Mutating a minibinder against the DNA polymerase III chi subunit

The starting design is a helical minibinder of 75 residues that lays its third helix against the chi subunit of DNA polymerase III from Umboniibacter. No affinity measurements lie behind what follows; the structures and outcomes are all computed predictions.

Target sequence, which may be one domain of the protein: MTAVDFYKINDSDPASLSFCALRLACKSWRAGHNTYVHCASEEQAKALLSQLNTLSPHSLVPGYVGPYQAQSTAIAFGFDESHAPVAAAEIMIQVSSNLSKCFSRFARLLELTNTNEEYASAKREAWKFYKSRGYPLRYHEI

Starting binder sequence: MKLLSVEEAEAMMNALSREFNELSEKARKELAIMWRRFKAFFQRFKSGSPEERRKLNESLLFQILEFKDIIEEAR

Computed backbone of the complex, before any changes:
Amino acid sequence: MTAVDFYKINDSDPASLSFCALRLACKSWRAGHNTYVHCASEEQAKALLSQLNTLSPHSLVPGYVGPYQAQSTAIAFGFDESHAPVAAAEIMIQVSSNLSKCFSRFARLLELTNTNEEYASAKREAWKFYKSRGYPLRYHEI
Amino acid sequence: MKLLSVEEAEAMMNALSREFNELSEKARKELAIMWRRFKAFFQRFKSGSPEERRKLNESLLFQILEFKDIIEEAR
């Protein structure tokens, strides 16, 4: 059963989501986990990949935009439900404010929230959903 | 992204250097190339023109925090 971890960012700036999503993705990748980042749009997926390359040029953490590739160790940045793994997978990082059905294929789901009212409201509804379905939940302030 | 003054960045870098030197000899050897590259990046930040510092500052905090995590993971 998917373990759900929420990470609260004490900042309302959308850039705080990108910063923290990439920090979590890089940490997951260093731990040897195949990592899938679910984005709200193609534009966001491309921006996150560009930022990954800019922010960590000497660490050489590899990434790509598009459908998850089980053979790749690079971080996947998807923006459509069809991009998610079709089989059991390790780590999902949810950047979109929407609930994704694909989360249940992962061992761990990392949810981000911040202090932007609209985004935080959507993430509170996601929390209620996971809780009502009996998923293990943990909460972290970062 | 939060931008760092040279003084703030130096303080953080000094703390990282102390933590790195506290790692086992094996861990320091495994990270040596990465650590050397990061130190070179930081020297470019310190010695750069105001314009180059501003550009490098875009990723500086992220890279410092990434290396702090890498050191902690190597303990």
């Amino acid at each position: 059963m998917t373990a759900v971890d929420f990470y609260k960012i004490n900042d309302s700036d959308p850039a705080s989501l990108s910063f923290c999503a990439l920090r979590l993705a890089c940490k997951s990748w260093r731990a040897g986990h195949n990592t899938y980042v679910h984005c709200a749009s193609e534009e966001q997926a491309k921006a996150l990949l560009s930022q990954l390359n800019t922010l960590s040029p000497h660490s050489l953490v590899p990434g790509y935009v598009g459908p998850y590739q089980a053979q790749s160790t690079a971080i996947a940045f998807g923006f459509d439900e069809s991009h998610a793994p079709v089989a059991a997978a390790e780590i999902m990082i949810q950047v979109s404010s929407n609930l994704s059905k694909c989360f249940s294929r992962f061992a761990r789901l990392l949810e981000l929230t911040n202090t932007n009212e609209e985004y935080a409201s959507a993430k509170r509804e996601a929390w209620k959903f996971y809780k009502s379905r009996g998923y293990p939940l943990r909460y972290h302030e970062i | 992204m939060k931008l760092l003054s040279v003084e703030e960045a130096e303080a953080m870098m000094n703390a990282l250097s102390r933590e790195f030197n506290e790692l086992s000899e094996k861990a320091r050897k495994e990270l040596a190339i990465m650590w050397r590259r990061f130190k070179a990046f930081f020297q470019r930040f310190k010695s750069g023109s105001p314009e180059e510092r501003r550009k490098l500052n875009e990723s500086l905090l992220f890279q410092i925090l990434e290396f702090k995590d890498i050191i902690e993971e190597a303990r």

One part of the site is hydrophobic. Binder F62 sits among target F19, L22, R23 and L55, with binder M1, S59, L61 and L65 packed around the same patch, and binder Q63 hydrogen bonds to target H58 nearby. The other part is positively charged. Binder E66 and D69 each form salt bridges with target R23 and R30, while binder E73 pairs with R30 and I70 rests against it.

Each variant carries a mutation in the binder and is compared with the reference, the best design up to that point. At first, this is the starting design.

Q: Would E66Q be expected to disrupt binding to the target?

A: No, predicted binding looks undisturbed. Glutamine keeps the shape of glutamate but drops its charge. The salt bridges from position 66 to target R23 and R30 disappear, as does the one from binder D69 to R30, and Q66 hydrogen bonds to target S56 instead. That bond may offset the losses. A tie does not replace the reference, so E66 stays.

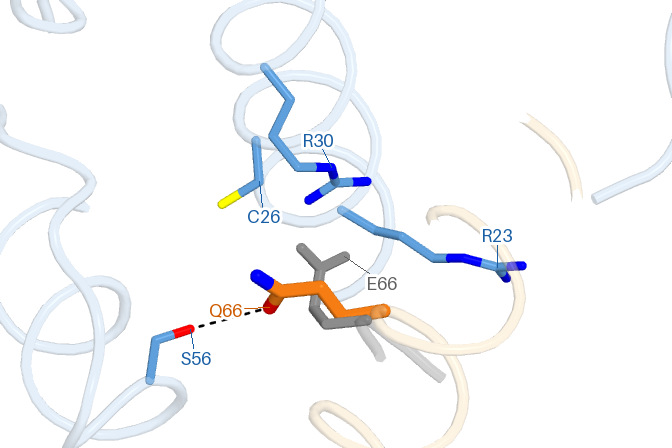
E66Q beside target R23, C26, R30 and S56, with the old side chain in gray, the new one in orange and target residues in blue. Here and below, any dashes link polar atoms that lie close in one sampled model; some don't hold up in repeat predictions, and the text doesn't count them.

Q: Would L65R make the binder better?

A: Probably not; it looks unchanged in the prediction. L65, on helix 3, lies against target F19 and R23 and makes a backbone hydrogen bond with R23. Arginine gives up F19 but keeps both interactions with R23, perhaps because its long carbon stem can partly stand in for leucine. The reference keeps L65.

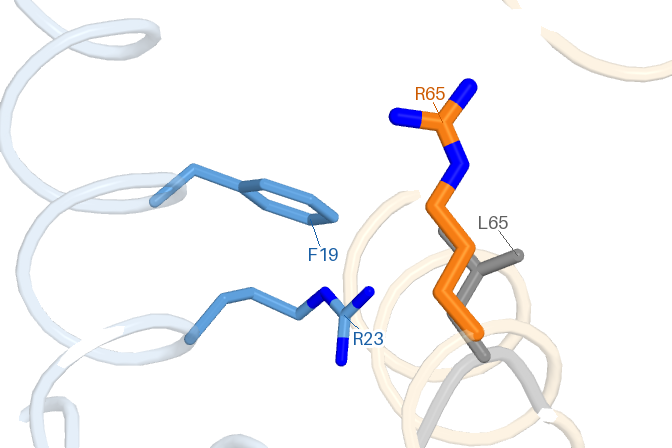
L65R with target F19 and R23.

Q: Does M1Y impair the modelled binding of this binder?

A: No, predicted binding is left intact. Methionine, in the loop at the binder's N-terminus, touches target F19 and L55. Tyrosine stays on F19, leaves L55 and adds a backbone hydrogen bond with target D11. A chain end can probably shift enough to accommodate either large side chain. The mutation is not kept.

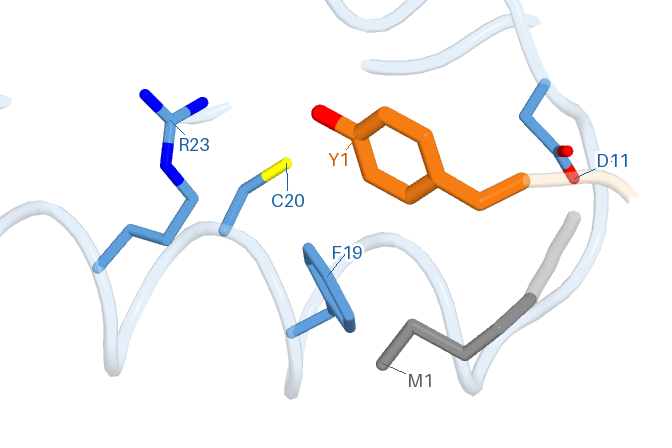
M1Y with target D11, F19, C20 and R23, the old binder overlaid on the new pose.

Q: Would D69M be a gain or a loss for predicted binding?

A: A large predicted loss. D69, on helix 3, pairs with both target R23 and R30, and with methionine there the binder has no reliable pose. There are no new contacts to interpret, but a neutral, greasy side chain cannot replace those salt bridges, which is a plausible cause. D69 stays.

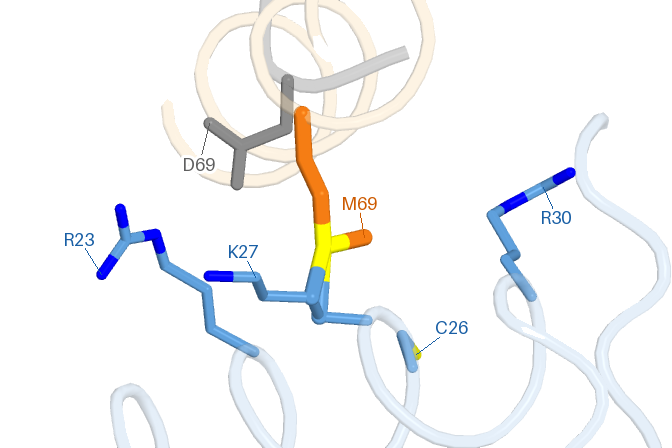
D69M with target R23, C26, K27 and R30.

Q: Give a verdict on D69Y: tighter, looser, or the same binding in the model?

A: Much looser, by prediction. Again the binder cannot be placed with confidence. Tyrosine offers a hydroxyl and a ring that can stack with arginine, but these do not appear to replace aspartate's pairing with target R23 and R30. Both substitutions at 69 add bulk as well as removing charge, so the two effects cannot be separated. The reference is unchanged.

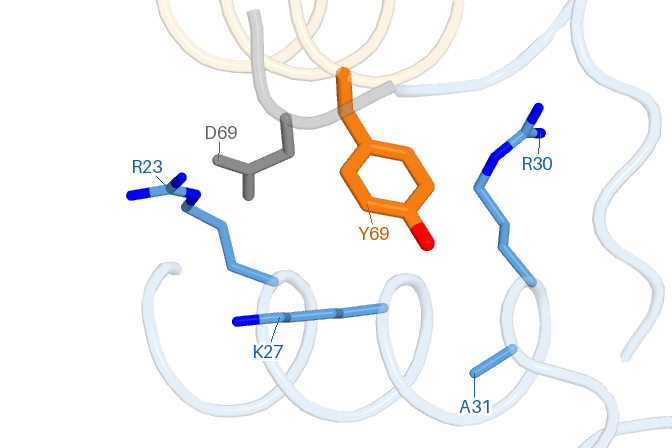
D69Y with target R23, K27, R30 and A31.

Q: Would I70V be expected to disrupt binding?

A: Yes, predicted binding is weakened. Isoleucine and valine both rest on target R30 from helix 3, so the contacts do not explain the drop. Valine is one carbon smaller and may cover the arginine's stem less well. I70 is retained.

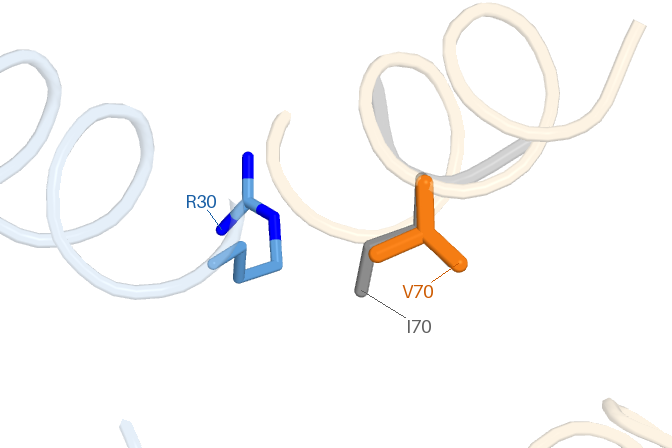
I70V with target R30.

Q: Would E66I make the binder better?

A: Probably not; the prediction looks worse. Isoleucine packs against target R23, C26 and K27 but cannot form glutamate's salt bridges. Elsewhere, binder F62 reaches target C26, D69 touches K27, and Q63 hydrogen bonds to the backbone of L55. However, binder L61 leaves target F19, and both D69 and E73 lose their salt bridges to R30. The added packing seems a poor trade for polar partners around that arginine. E66 stays.

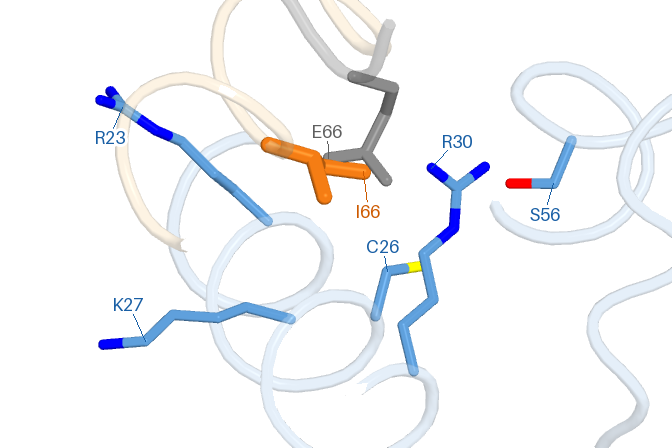
E66I with target R23, C26, K27, R30 and S56.

Q: Does E66A impair modelled binding?

A: Yes, binding is predicted to suffer. Alanine only grazes target R30, the salt bridges from position 66 are gone, and binder D69 loses its own to R30. E66Q gives up the same bridges at no apparent cost, so the difference may be that alanine offers no hydrogen bond in return. It is not kept.

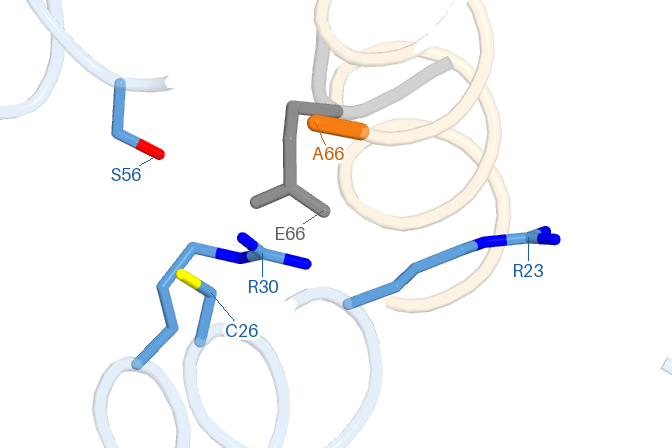
E66A with target R23, C26, R30 and S56.

Q: Would R37N be a gain or a loss for predicted binding?

A: A predicted gain. Position 37 lies on the binder's second helix, where arginine makes only glancing contact with H58 in a target loop. The shorter, neutral asparagine settles against that histidine. A closer fit may be responsible, and removing a positive charge may also suit a site rich in arginine. The R37N variant becomes the reference.

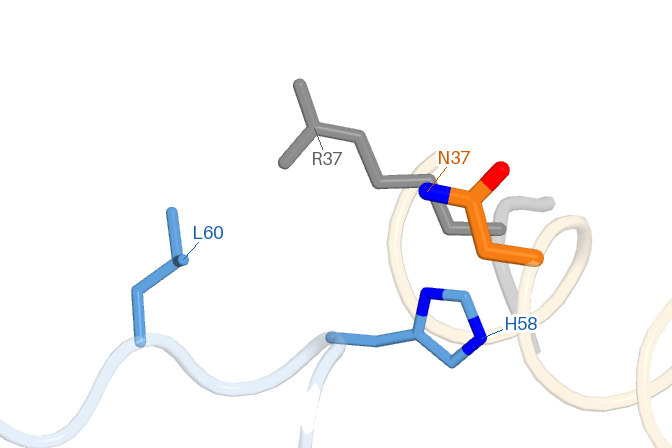
R37N with target H58 and L60.

Q: What is the verdict on F62M: tighter, looser, or the same in the model?

A: Predicted binding is far looser. In the reference, F62 contacts target F19, L22, R23, L55 and S56, and methionine keeps all of these but S56. Around it, binder N37 leaves target H58, L65 loses its backbone hydrogen bond with R23, and E66 stops packing on R23, although D69 picks up K27. The broad, rigid ring probably fills the patch and steadies its neighbours in a way a flexible chain cannot. F62 stays.

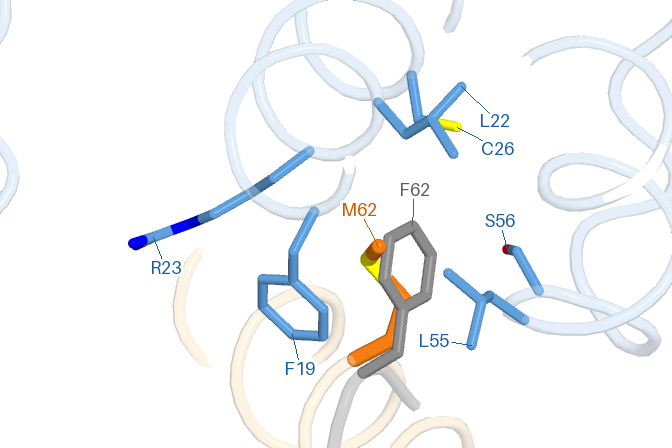
F62M with target F19, L22, R23, C26, L55 and S56.

Q: Would L61I be expected to disrupt binding?

A: No, it looks undisturbed in the prediction. Leucine leans on target F19 from helix 3, whereas isoleucine, which branches closer to the backbone, hardly reaches it. As with L65R, loosening one contact with F19 seems tolerable, perhaps because F62 still covers it. The reference keeps L61.

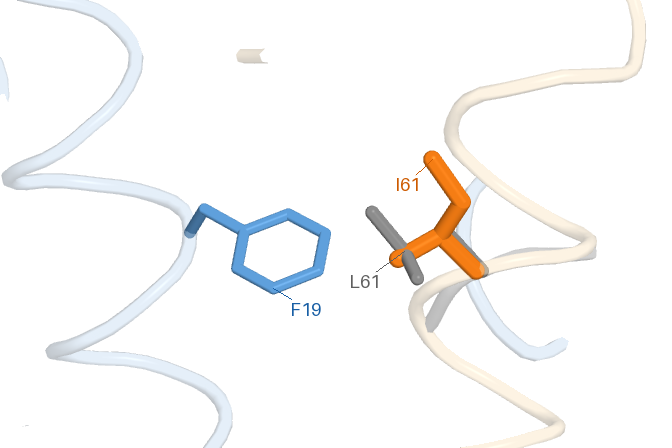
L61I with target F19.

Q: Would E66R make the binder better?

A: Probably not; the prediction is far worse. The mutation puts a positive charge where glutamate paired with target R23 and R30, and the binder takes a different pose. There R66 touches and hydrogen bonds to target S104, with the like charge of target R105 close by. Repulsion at the original site is a likely reason for the move. The variant is dropped.

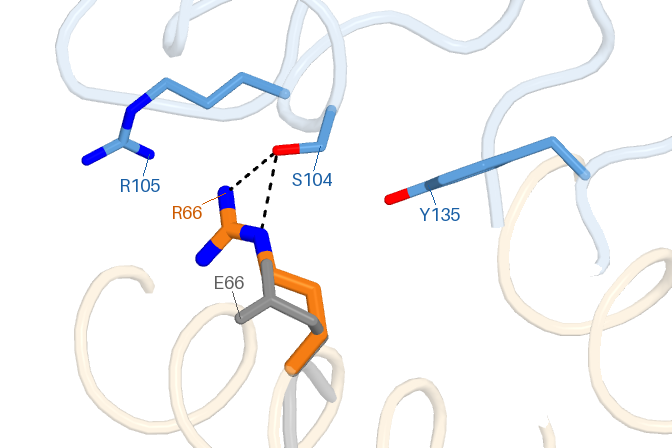
E66R with target S104, R105 and Y135, the old binder overlaid on the new pose.

Q: Does E66Y impair modelled binding?

A: Yes, predicted binding is severely impaired. Tyrosine lies against target C26, R30 and P57, and binder Q63 also reaches P57. But position 66 loses its salt bridges and its packing on target R23, and binder L65 loses its backbone hydrogen bond with that arginine. Despite its hydroxyl, the ring may be too bulky to let helix 3 sit properly on R23. E66 stays.

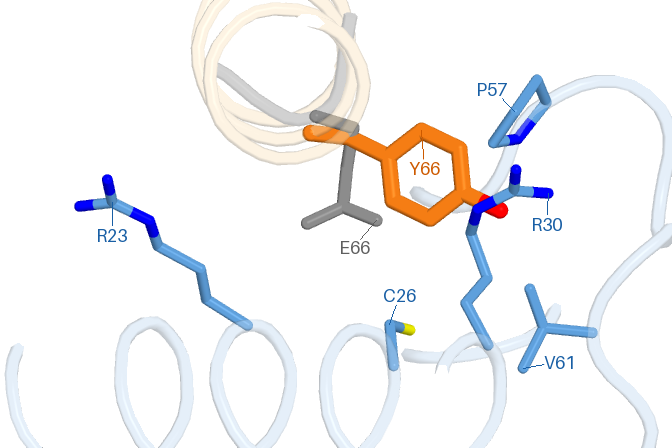
E66Y with target R23, C26, R30, P57 and V61.

Q: Would E66D be a gain or a loss for predicted binding?

A: Neither one, as computed. The shorter acid packs against target R30 and keeps that salt bridge, but no longer reaches R23. Binder D69 gains packing and a salt bridge with target K27, and F62 gains C26, while N37 leaves H58 and E73 loses its bridge to R30. The charged network appears to rearrange at little cost. Taken together, the variants at 66 suggest that an acid or amide suits this position. The reference keeps glutamate.

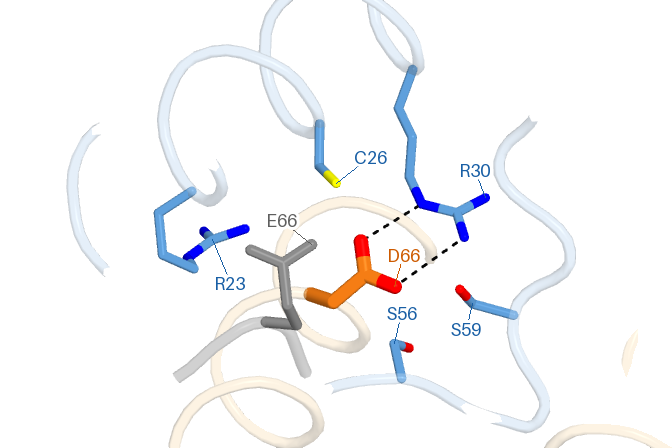
E66D with target R23, C26, R30, S56 and S59.

Q: Give a verdict on S59N: tighter, looser, or the same in the model?

A: Much looser, the model predicts. Binder S59, on helix 3, tucks against target L55 and hydrogen bonds to its backbone. Asparagine bonds to target T54 instead. Binder E58 also loses its packing on target F19 and L55, and F62 loses S56. The larger side chain probably pushes this stretch of helix away from the hydrophobic patch. S59 is retained.

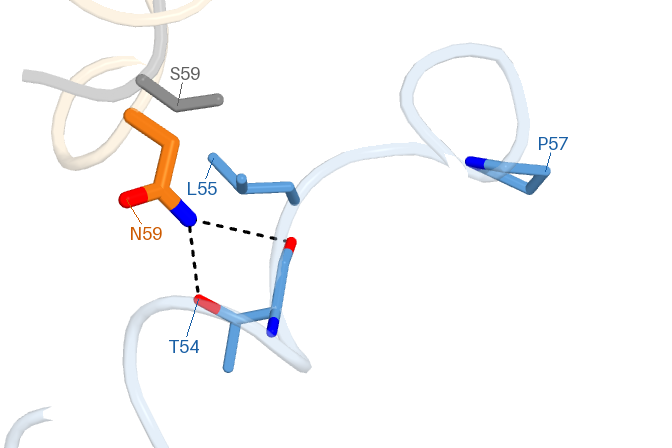
S59N with target T54, L55 and P57.

Q: Would F38L be expected to disrupt binding?

A: No, it enhances predicted binding. Position 38 is on helix 2, and neither phenylalanine nor leucine makes lasting contact with the target. The one addition is that binder M1 now touches target A15. The contacts do not really explain the gain, though a smaller side chain might alter how the binder's own helices pack. This variant becomes the reference.

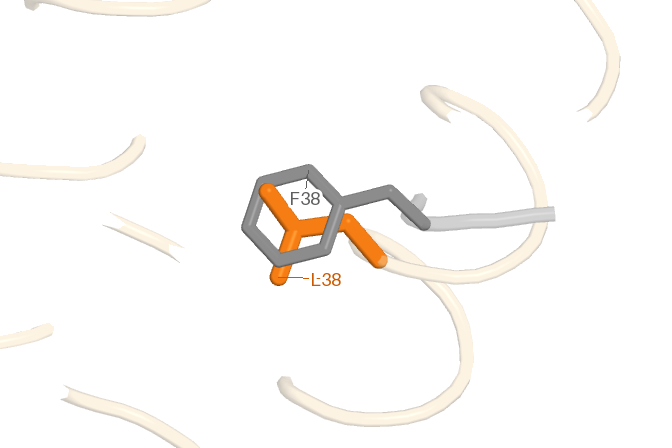
F38L, with no target residue near enough to be drawn.

The best design overall carries R37N and F38L. It is predicted to bind far better than the starting design, with a confidently modelled interface.

Final binder sequence: MKLLSVEEAEAMMNALSREFNELSEKARKELAIMWRNLKAFFQRFKSGSPEERRKLNESLLFQILEFKDIIEEAR

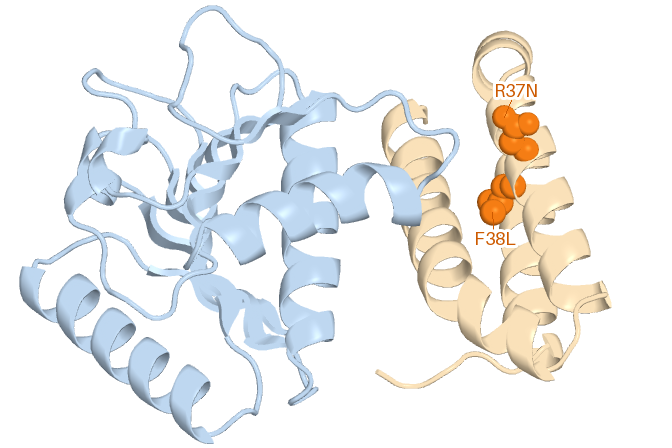
The final complex, with the target in pale blue, the binder in pale orange and the side chains that differ from the start as orange spheres.

For this target, the predictions favor keeping helix 3 as the main binding surface. At the hydrophobic patch around target F19, L22 and L55, they favor an aromatic ring at binder position 62 and a small serine at 59 that can reach the backbone of L55. Facing target R23 and R30, they favor aspartate at 69, an acid or glutamine at 66, and isoleucine over valine at 70. Binder positions 1, 61 and 65 each tolerate the substitution tried. The predicted gains lie on helix 2, with asparagine at 37 beside target H58 and leucine at 38.

The predictions argue against hydrophobic, aromatic or positive side chains at 66, bulky neutral ones at 69, methionine at 62 and the extra bulk of asparagine at 59, even where such a change brings new contacts.